Researcher: Which surface of the target, the ferritin-like metal-binding protein YciE, does this 63-residue minibinder cover?

Target: MAHSLHSINSILTIVKAYEIYQNIDPTLIQDMFQWMRDEERDLYKTTVATLAQDRKLRPVFVTKKSVPEQIAWLHKTLKLKSCDMIGEHLFQVYFMKGQEKMLVSFCDSMGIEHDGKGSVDGELPETLDADKLKAAVDKLIEENGEKLTALYLSVFNLQTESGWDSLTELLEKDERIAIA

Starting binder: MSKKLKKILLDAYEIGIKSTPAQQKEILKELKKINPALLLYFLFGIENGMTVDELSAFADSID

Computed backbone of the complex, before any changes:
């Protein structure tokens, strides 16, 4: 316990979506929005429109920018607490539709029943077995790299109001999956 | 947005504004499966307290 109560307090408080946007490697957000432009164009356009409207701007303010500048503007806007709900749902769609193999791999490793595509139709487990979790994380890192695994696990931990204690602890202690 | 998708959105939204948060979550799950953009329209409407007619006008205004 050489460090502050702040570290302990961080374990007890899950990281919200807007905080993930604040701390994540921006290349991951660039990849997500590029995927969205390529594979979910209606979602991209709607995201621009809703975030622009929330900021009292017409969508053309954003769409006139170059693609890299549009994505930078979207990323900056999603760091706002008021955008937490939208930002969380964008992450969920990205993983559900754009990273299906990753979802399937994690669900299978944890013994979580799903529809064959990583979508859980029933109740999520109340606890995550710590030994299975550690092994599942090692596998995700091997298959997908540390940065994408860190993002995925942080987003997965948002599916319940309080997250899972074992996952929250691992996200703090395992330097391979630190967001910042 | 197609007329079909717009009808799906507005029908879901009319139910949603009368629903509990738990019921809204189930509606969002279904909208996400149909078309993720509908999910954002729904969330935006709820967050801003829009009527069905206001959300309809917003959806029509998007280029």
């Amino acid at each position: 316990m050489a460090h502050s109560l702040h570290s302990i307090n961080s374990i007890l408080t899950i990281v919200k979506a807007y905080e993930i946007y604040q701390n994540i490697d921006p290349t991951l957000i660039q990849d997500m929005f590029q995927w969205m432009r390529d594979e979910e164009r209606d979602l991209y356009k709607t995201t621009v429109a809703t975030l622009a409207q929330d900021r009292k701007l017409r969508p053309v303010f954003v769409t006139k920018k170059s693609v890299p500048e549009q994505i930078a503007w979207l990323h900056k806007t999603l760091k706002l607490k008021s955008c937490d709900m939208i930002g969380e749902h964008l992450f969920q769609v990205y993983f559900m539709k754009g990273q299906e193999k990753m979802l399937v791999s994690f669900c299978d490793s944890m013994g979580i029943e799903h529809d064959g595509k990583g979508s859980v139709d029933g109740e999520l487990p109340e606890t995550l077995d710590a030994d299975k979790l550690k092994a599942a994380v090692d596998k995700l890192i091997e298959e997908n790299g540390e940065k994408l695994t860190a993002l995925y696990l942080s987003v997965f931990n948002l599916q319940t109001e309080s997250g899972w204690d074992s996952l929250t602890e691992l996200l703090e202690k395992d330097e391979r999956i630190a967001i910042a | 947005m197609s007329k079909k998708l717009k009808k799906i959105l507005l029908d879901a939204y009319e139910i949603g504004i009368k629903s509990t948060p738990a019921q809204q979550k189930e509606i969002l799950k279904e909208l996400k499966k149909i078309n993720p953009a509908l999910l954002l329209y729904f969330l935006f409407g709820i967050e801003n307290g829009m009527t069905v007619d206001e959300l309809s006008a917003f959806a029509d205004s998007i280029d």

Modeller: A mostly helical patch formed by two stretches of the target, roughly Glu40 to Asp54 and Met85 to Lys97. All structures and outcomes here are computed by comparing predicted interfaces, and none is measured.

Researcher: The starting binder is our first baseline. Its Leu43 touches target Met85 and His89, and its Phe44 touches target Thr50 and Gln53. Does Leu43Lys/Phe44Gln, in helix 3, help, hurt or do nothing?

Modeller: It is predicted to hurt badly, leaving no reliable bound arrangement. Making two neighbouring hydrophobic residues polar may remove too much packing, though their effects aren't separated.

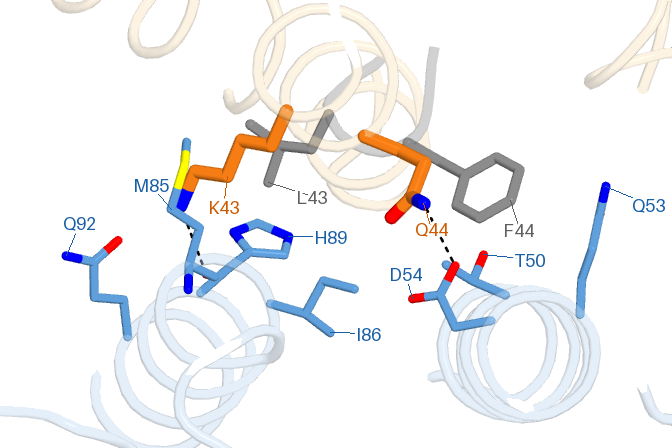
Leu43Lys/Phe44Gln near target Thr50, Gln53, Met85 and His89, with old side chains gray, new ones orange and target residues blue. The close-ups each come from a single predicted structure, whose polar contacts are dashed; the text goes by what most predictions agree on, which may be fewer bonds.

Researcher: Binder Pro36 nestles against target Glu40, Leu43, Val93 and Lys97, while binder Glu47 lies near the similarly charged target Asp54. What would you expect from Pro36Glu/Glu47Lys?

Modeller: Weaker predicted binding, with the binder's placement uncertain. Lysine should relieve the repulsion, so I suspect the cost lies in replacing a compact proline with an acid beside target Glu40.

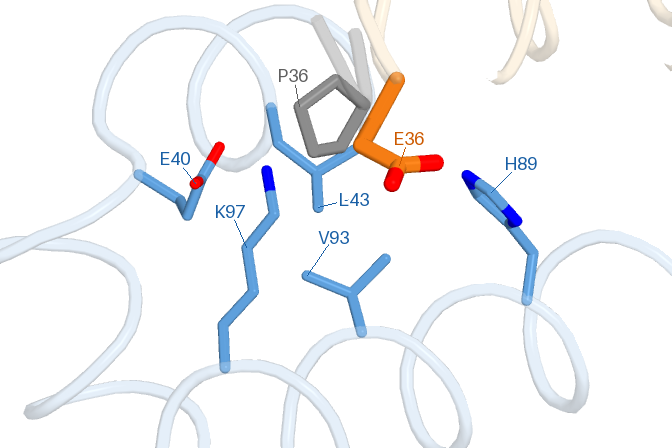
Pro36Glu among target Glu40, Leu43, Val93 and Lys97.

Researcher: Binder Lys32, in helix 2, hydrogen-bonds to target Gln92 and touches Val93 and Met96. Binder Leu43 rests on target Met85 and His89. Should I worry about Lys32Gly/Leu43Lys?

Modeller: No, predicted binding is about the same, so the baseline stays. Gly32 makes no lasting contact, and Lys43 keeps target Met85. Target His89 gains a hydrogen bond to the binder's Pro36 backbone and contact with its Leu40, which may offset the losses.

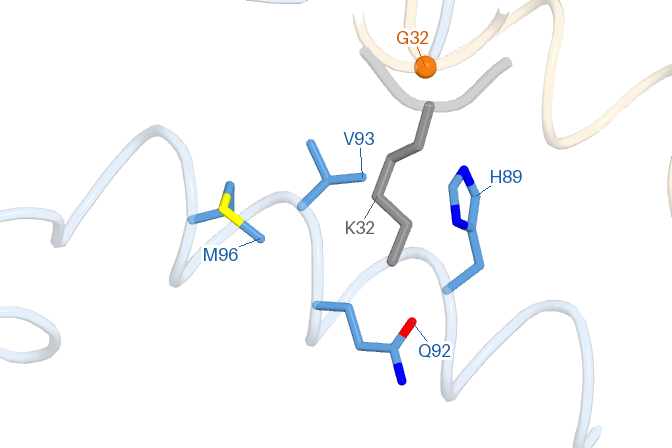
Lys32Gly beside target His89, Gln92, Val93 and Met96.

Researcher: Binder Lys29 grazes target Asp121, binder Leu40 sits among target Leu43, Thr46, Thr47 and Leu90, and binder Tyr41 leans on that same Thr46. How do you rate Lys29His/Leu40Tyr/Tyr41Trp?

Modeller: It hurts greatly in the prediction, and no dependable complex emerges. The space around binder Leu40 may be too tight for tyrosine, but the other changes could contribute.

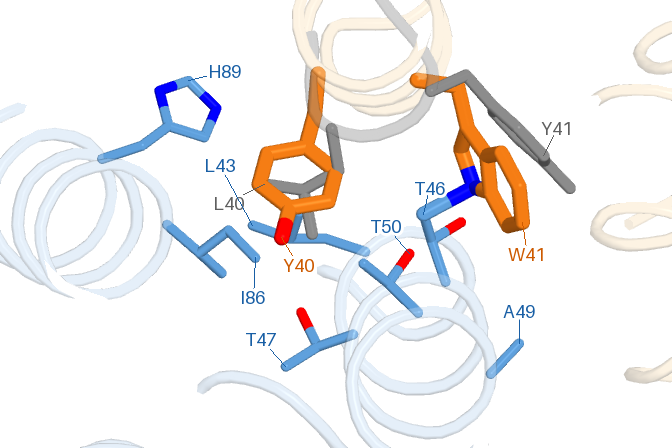
Leu40Tyr/Tyr41Trp with target Leu43, Thr46, Thr47 and His89.

Researcher: With binder Phe44 on target Thr50 and Gln53, and binder Glu47 near target Asp54, what would Phe44Tyr/Glu47Arg do to binding, if anything?

Modeller: Probably nothing, as modelled. Tyr44 keeps the ring's contacts and adds target Asp54. Arg47 forms a salt bridge with that aspartate, hydrogen-bonds to the target's Ser82 backbone and touches its Met85. Losses elsewhere, including binder Lys32's bond to target Gln92, may cancel these gains.

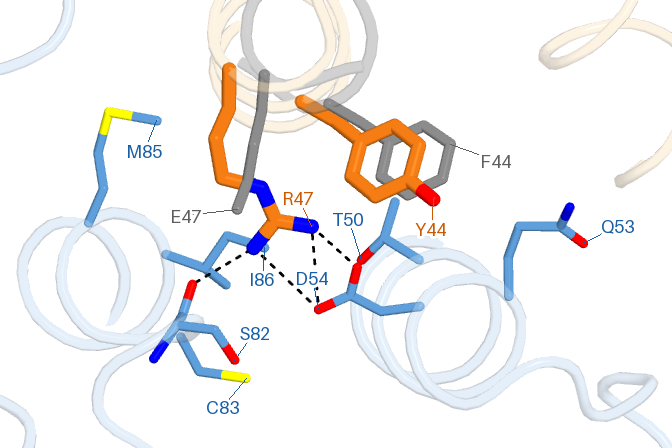
Phe44Tyr/Glu47Arg near target Thr50, Asp54, Ser82 and Met85.

Researcher: Binder Pro36 sits by target Glu40 and Val93, binder Tyr41 touches target Thr46, and binder Ile46 has no regular partner. Could Pro36Glu/Tyr41Ala/Ile46Tyr wreck binding?

Modeller: Yes, binding is predicted to worsen sharply, with no trustworthy contacts to inspect. Glutamate at 36 is again a suspect, perhaps compounded by removing the ring at 41.

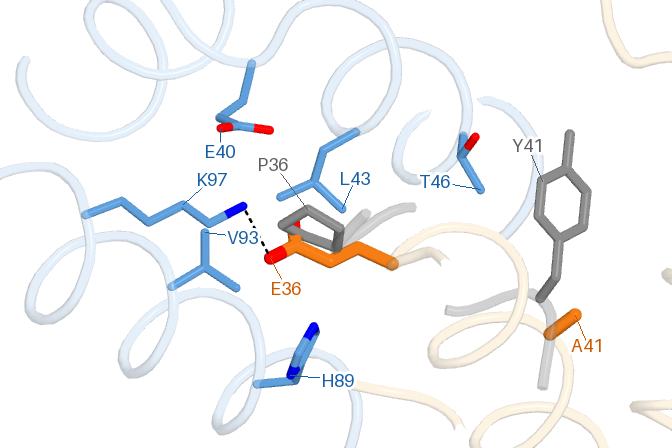
Pro36Glu/Tyr41Ala with target Glu40, Thr46, Val93 and Lys97.

Researcher: Does Lys32Asn/Pro36Lys give the target a stronger partner? The old lysine bonds to target Gln92, and both old residues touch target Val93.

Modeller: No, a much weaker one is predicted, without a settled placement. Designs with either charge at 36 fare poorly, which suggests that proline's shape or rigidity matters, although it never changes alone.

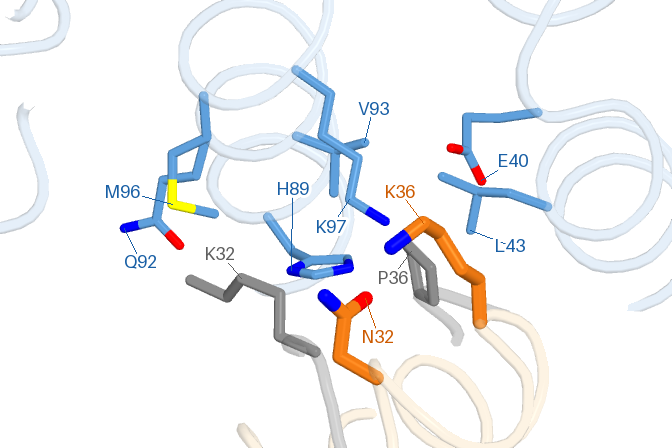
Lys32Asn/Pro36Lys near target Glu40, Gln92, Val93 and Lys97.

Researcher: Binder Phe44 and, from helix 4, Phe58 both cover target Thr50 and Gln53, with Phe58 also reaching target Ala49. Is Phe44Ser/Phe58Val helpful, harmful or neutral?

Modeller: Very harmful to predicted binding, and the binder's position is unclear. The smaller side chains probably cannot cover the surface that the two rings share.

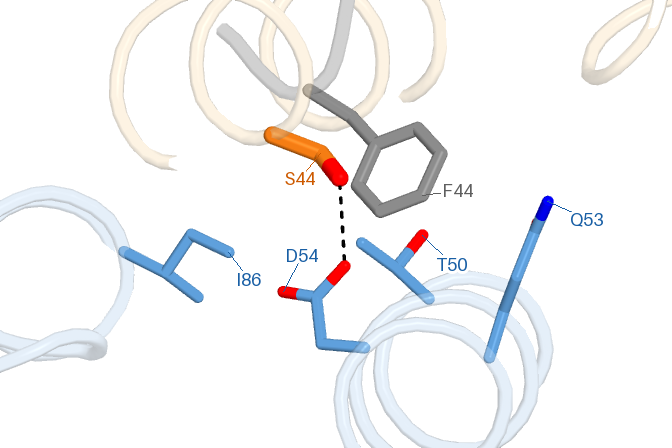
Phe44Ser beside target Thr50, Gln53, Asp54 and Ile86.

Researcher: Binder Lys29 only brushes target Asp121, and binder Leu39 presses against target His89. What do you expect of Lys29Thr/Leu39Ala?

Modeller: Much stronger predicted binding, and this design becomes the baseline. Thr29 has no persistent contact, and Ala39 hardly reaches target His89. That histidine now meets binder Lys32 and Leu40 and hydrogen-bonds to the binder's Pro36 backbone. Trimming the leucine may let it settle against the binder, but neither change is isolated.

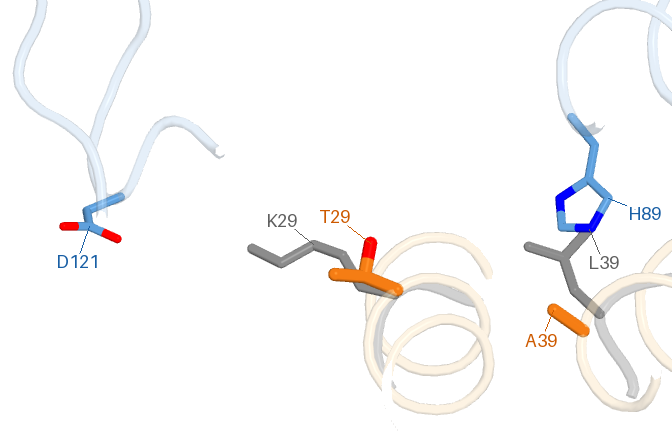
Lys29Thr/Leu39Ala with target His89 and Asp121.

Researcher: Binder Pro36 now has that bond as well as its packing. Binder Leu43 still touches target Met85 and His89, and binder Phe58 covers target Ala49, Thr50 and Gln53. Is Pro36Ile/Leu43Val/Phe58Trp cause for concern?

Modeller: Yes, computed binding drops steeply, and no credible arrangement remains. All three replacements are hydrophobic, so shape may be the problem. Isoleucine and valine branch close to the backbone, and tryptophan needs more room.

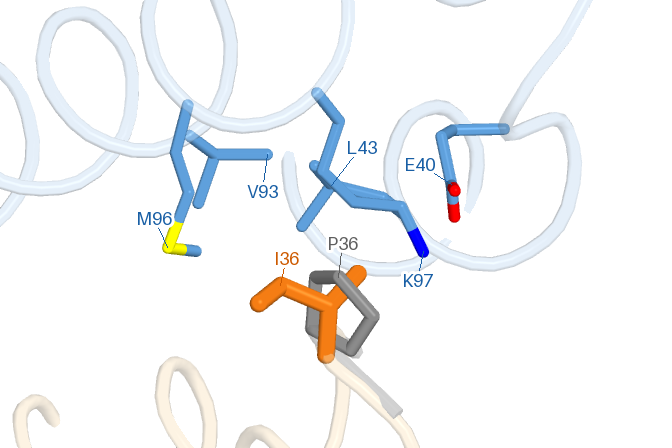
Pro36Ile among target Glu40, Leu43, Val93 and Lys97.

Researcher: Binder Leu40 contacts target Leu43, Thr46, Thr47, Ile86 and His89, and binder Glu47 now rests on target Met85. Would Leu40Thr/Glu47Ile make a stronger partner than the baseline?

Modeller: No, a weaker one, by prediction. Thr40 hydrogen-bonds to target His89 but lies against only Thr46, while Ile47 touches target Met85 and Ile86. One polar bond probably doesn't repay the loss of leucine's broad hydrophobic contact.

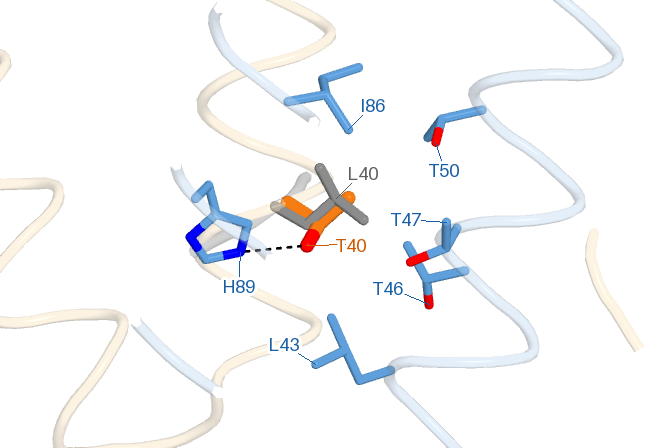
Leu40Thr near target Leu43, Thr46, Ile86 and His89.

Researcher: Binder Ala39 skims target His89, and binder Glu47 touches target Met85. Rate Ala39Gln/Glu47Val.

Modeller: It hurts predicted binding severely. Gln39 lies against target His89 and Val47 keeps target Met85. However, binder Lys32 loses target His89 and Gln92, and binder Pro36 loses target Leu43. The pair may disturb the fit around the histidine.

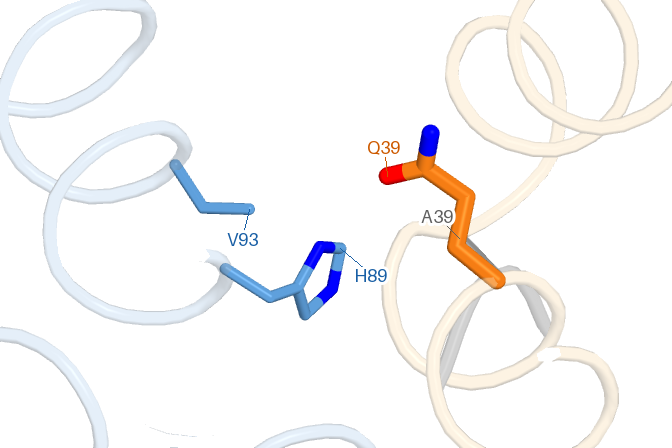
Ala39Gln beside target His89 and Val93.

Researcher: Given binder Leu43 on target Met85 and His89, and binder Phe58 on target Ala49, Thr50 and Gln53, how should Leu43Trp/Phe58Tyr affect binding?

Modeller: It is expected to weaken it greatly. Trp43 meets target Thr50, Leu51, Met85 and Ile86 but leaves His89. Tyr58 hydrogen-bonds to target Thr50 and keeps Gln53 but loses Ala49. These mixed gains and losses don't explain so large a fall.

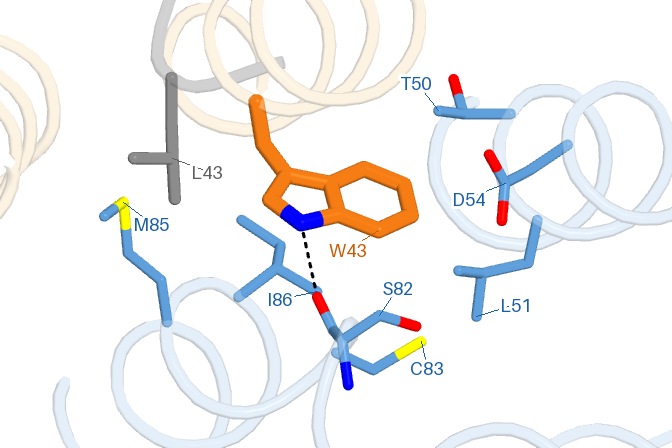
Leu43Trp with target Thr50, Leu51, Met85 and Ile86.

Researcher: Binder Ala39 scarcely meets target His89, and binder Tyr41 rests on target Thr46. Should I be worried about Ala39Tyr/Tyr41Arg?

Modeller: No, it seems to leave predicted binding alone, and the baseline stands. Tyr39 contacts target His89, which binder Leu40 gives up, and Arg41 both touches and hydrogen-bonds to target Thr46. So a large residue can fit at 39, at least alongside this arginine.

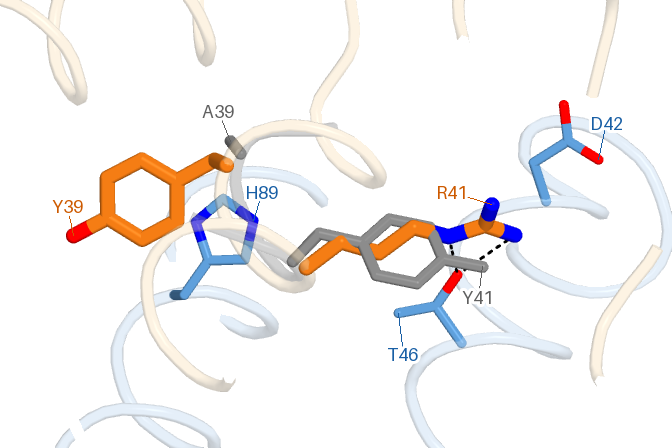
Ala39Tyr/Tyr41Arg near target Asp42, Thr46 and His89.

Researcher: Binder Leu28, in helix 2, has no stable target contact. Binder Tyr41 touches target Thr46, and binder Leu43 touches target Met85 and His89. Does Leu28Ala/Tyr41Leu/Leu43Lys offer a stronger partner?

Modeller: Yes, a stronger one is predicted, and it becomes the baseline. Ala28 stays off the target, and Leu41 keeps target Thr46. Lys43 lies along target Met85 and hydrogen-bonds to His89, a pairing that suits its long carbon chain and polar tip. Binder Phe44 also gains target Ile86. Lys43 appears in earlier designs that don't improve, so any benefit from it probably depends on the accompanying changes.

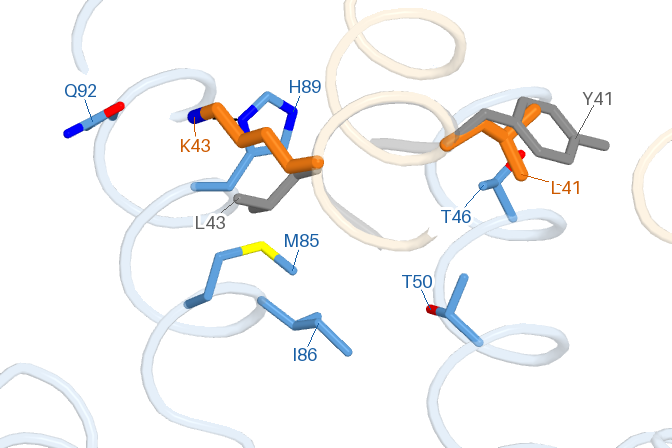
Tyr41Leu/Leu43Lys with target Thr46, Met85, Ile86 and His89.

Researcher: Which design is best overall?

Modeller: That one, carrying Leu28Ala/Lys29Thr/Leu39Ala/Tyr41Leu/Leu43Lys. It is predicted to bind far better than the start, with a confidently modelled interface.

Final binder: MSKKLKKILLDAYEIGIKSTPAQQKEIATELKKINPALALLFKFGIENGMTVDELSAFADSID

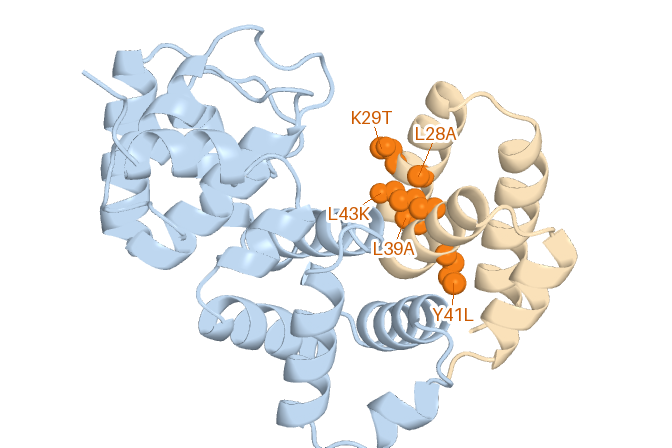
The whole final complex, with the target pale blue, the binder pale orange and side chains that differ from the start as orange spheres.

Researcher: What does this target want from a binder?

Modeller: The predictions favor a hydrophobic core of contacts: binder Pro36 against target Leu43 and Val93, binder Leu40 spanning both target stretches, and aromatic rings at binder 44 and 58 over target Thr50 and Gln53. Around target His89, they favor hydrogen bonds from the binder's Pro36 backbone and Lys43, with alanine at 39, though tyrosine is tolerated there. Binder 41 accepts leucine, tyrosine or arginine against target Thr46, and the bond from binder Lys32 to target Gln92 appears dispensable.

They disfavor designs that replace binder Pro36 or Leu40, shrink the rings, or put valine or tryptophan at 43, and a salt bridge to target Asp54 brings no evident gain. Every design combines changes, so each of these preferences is an inference.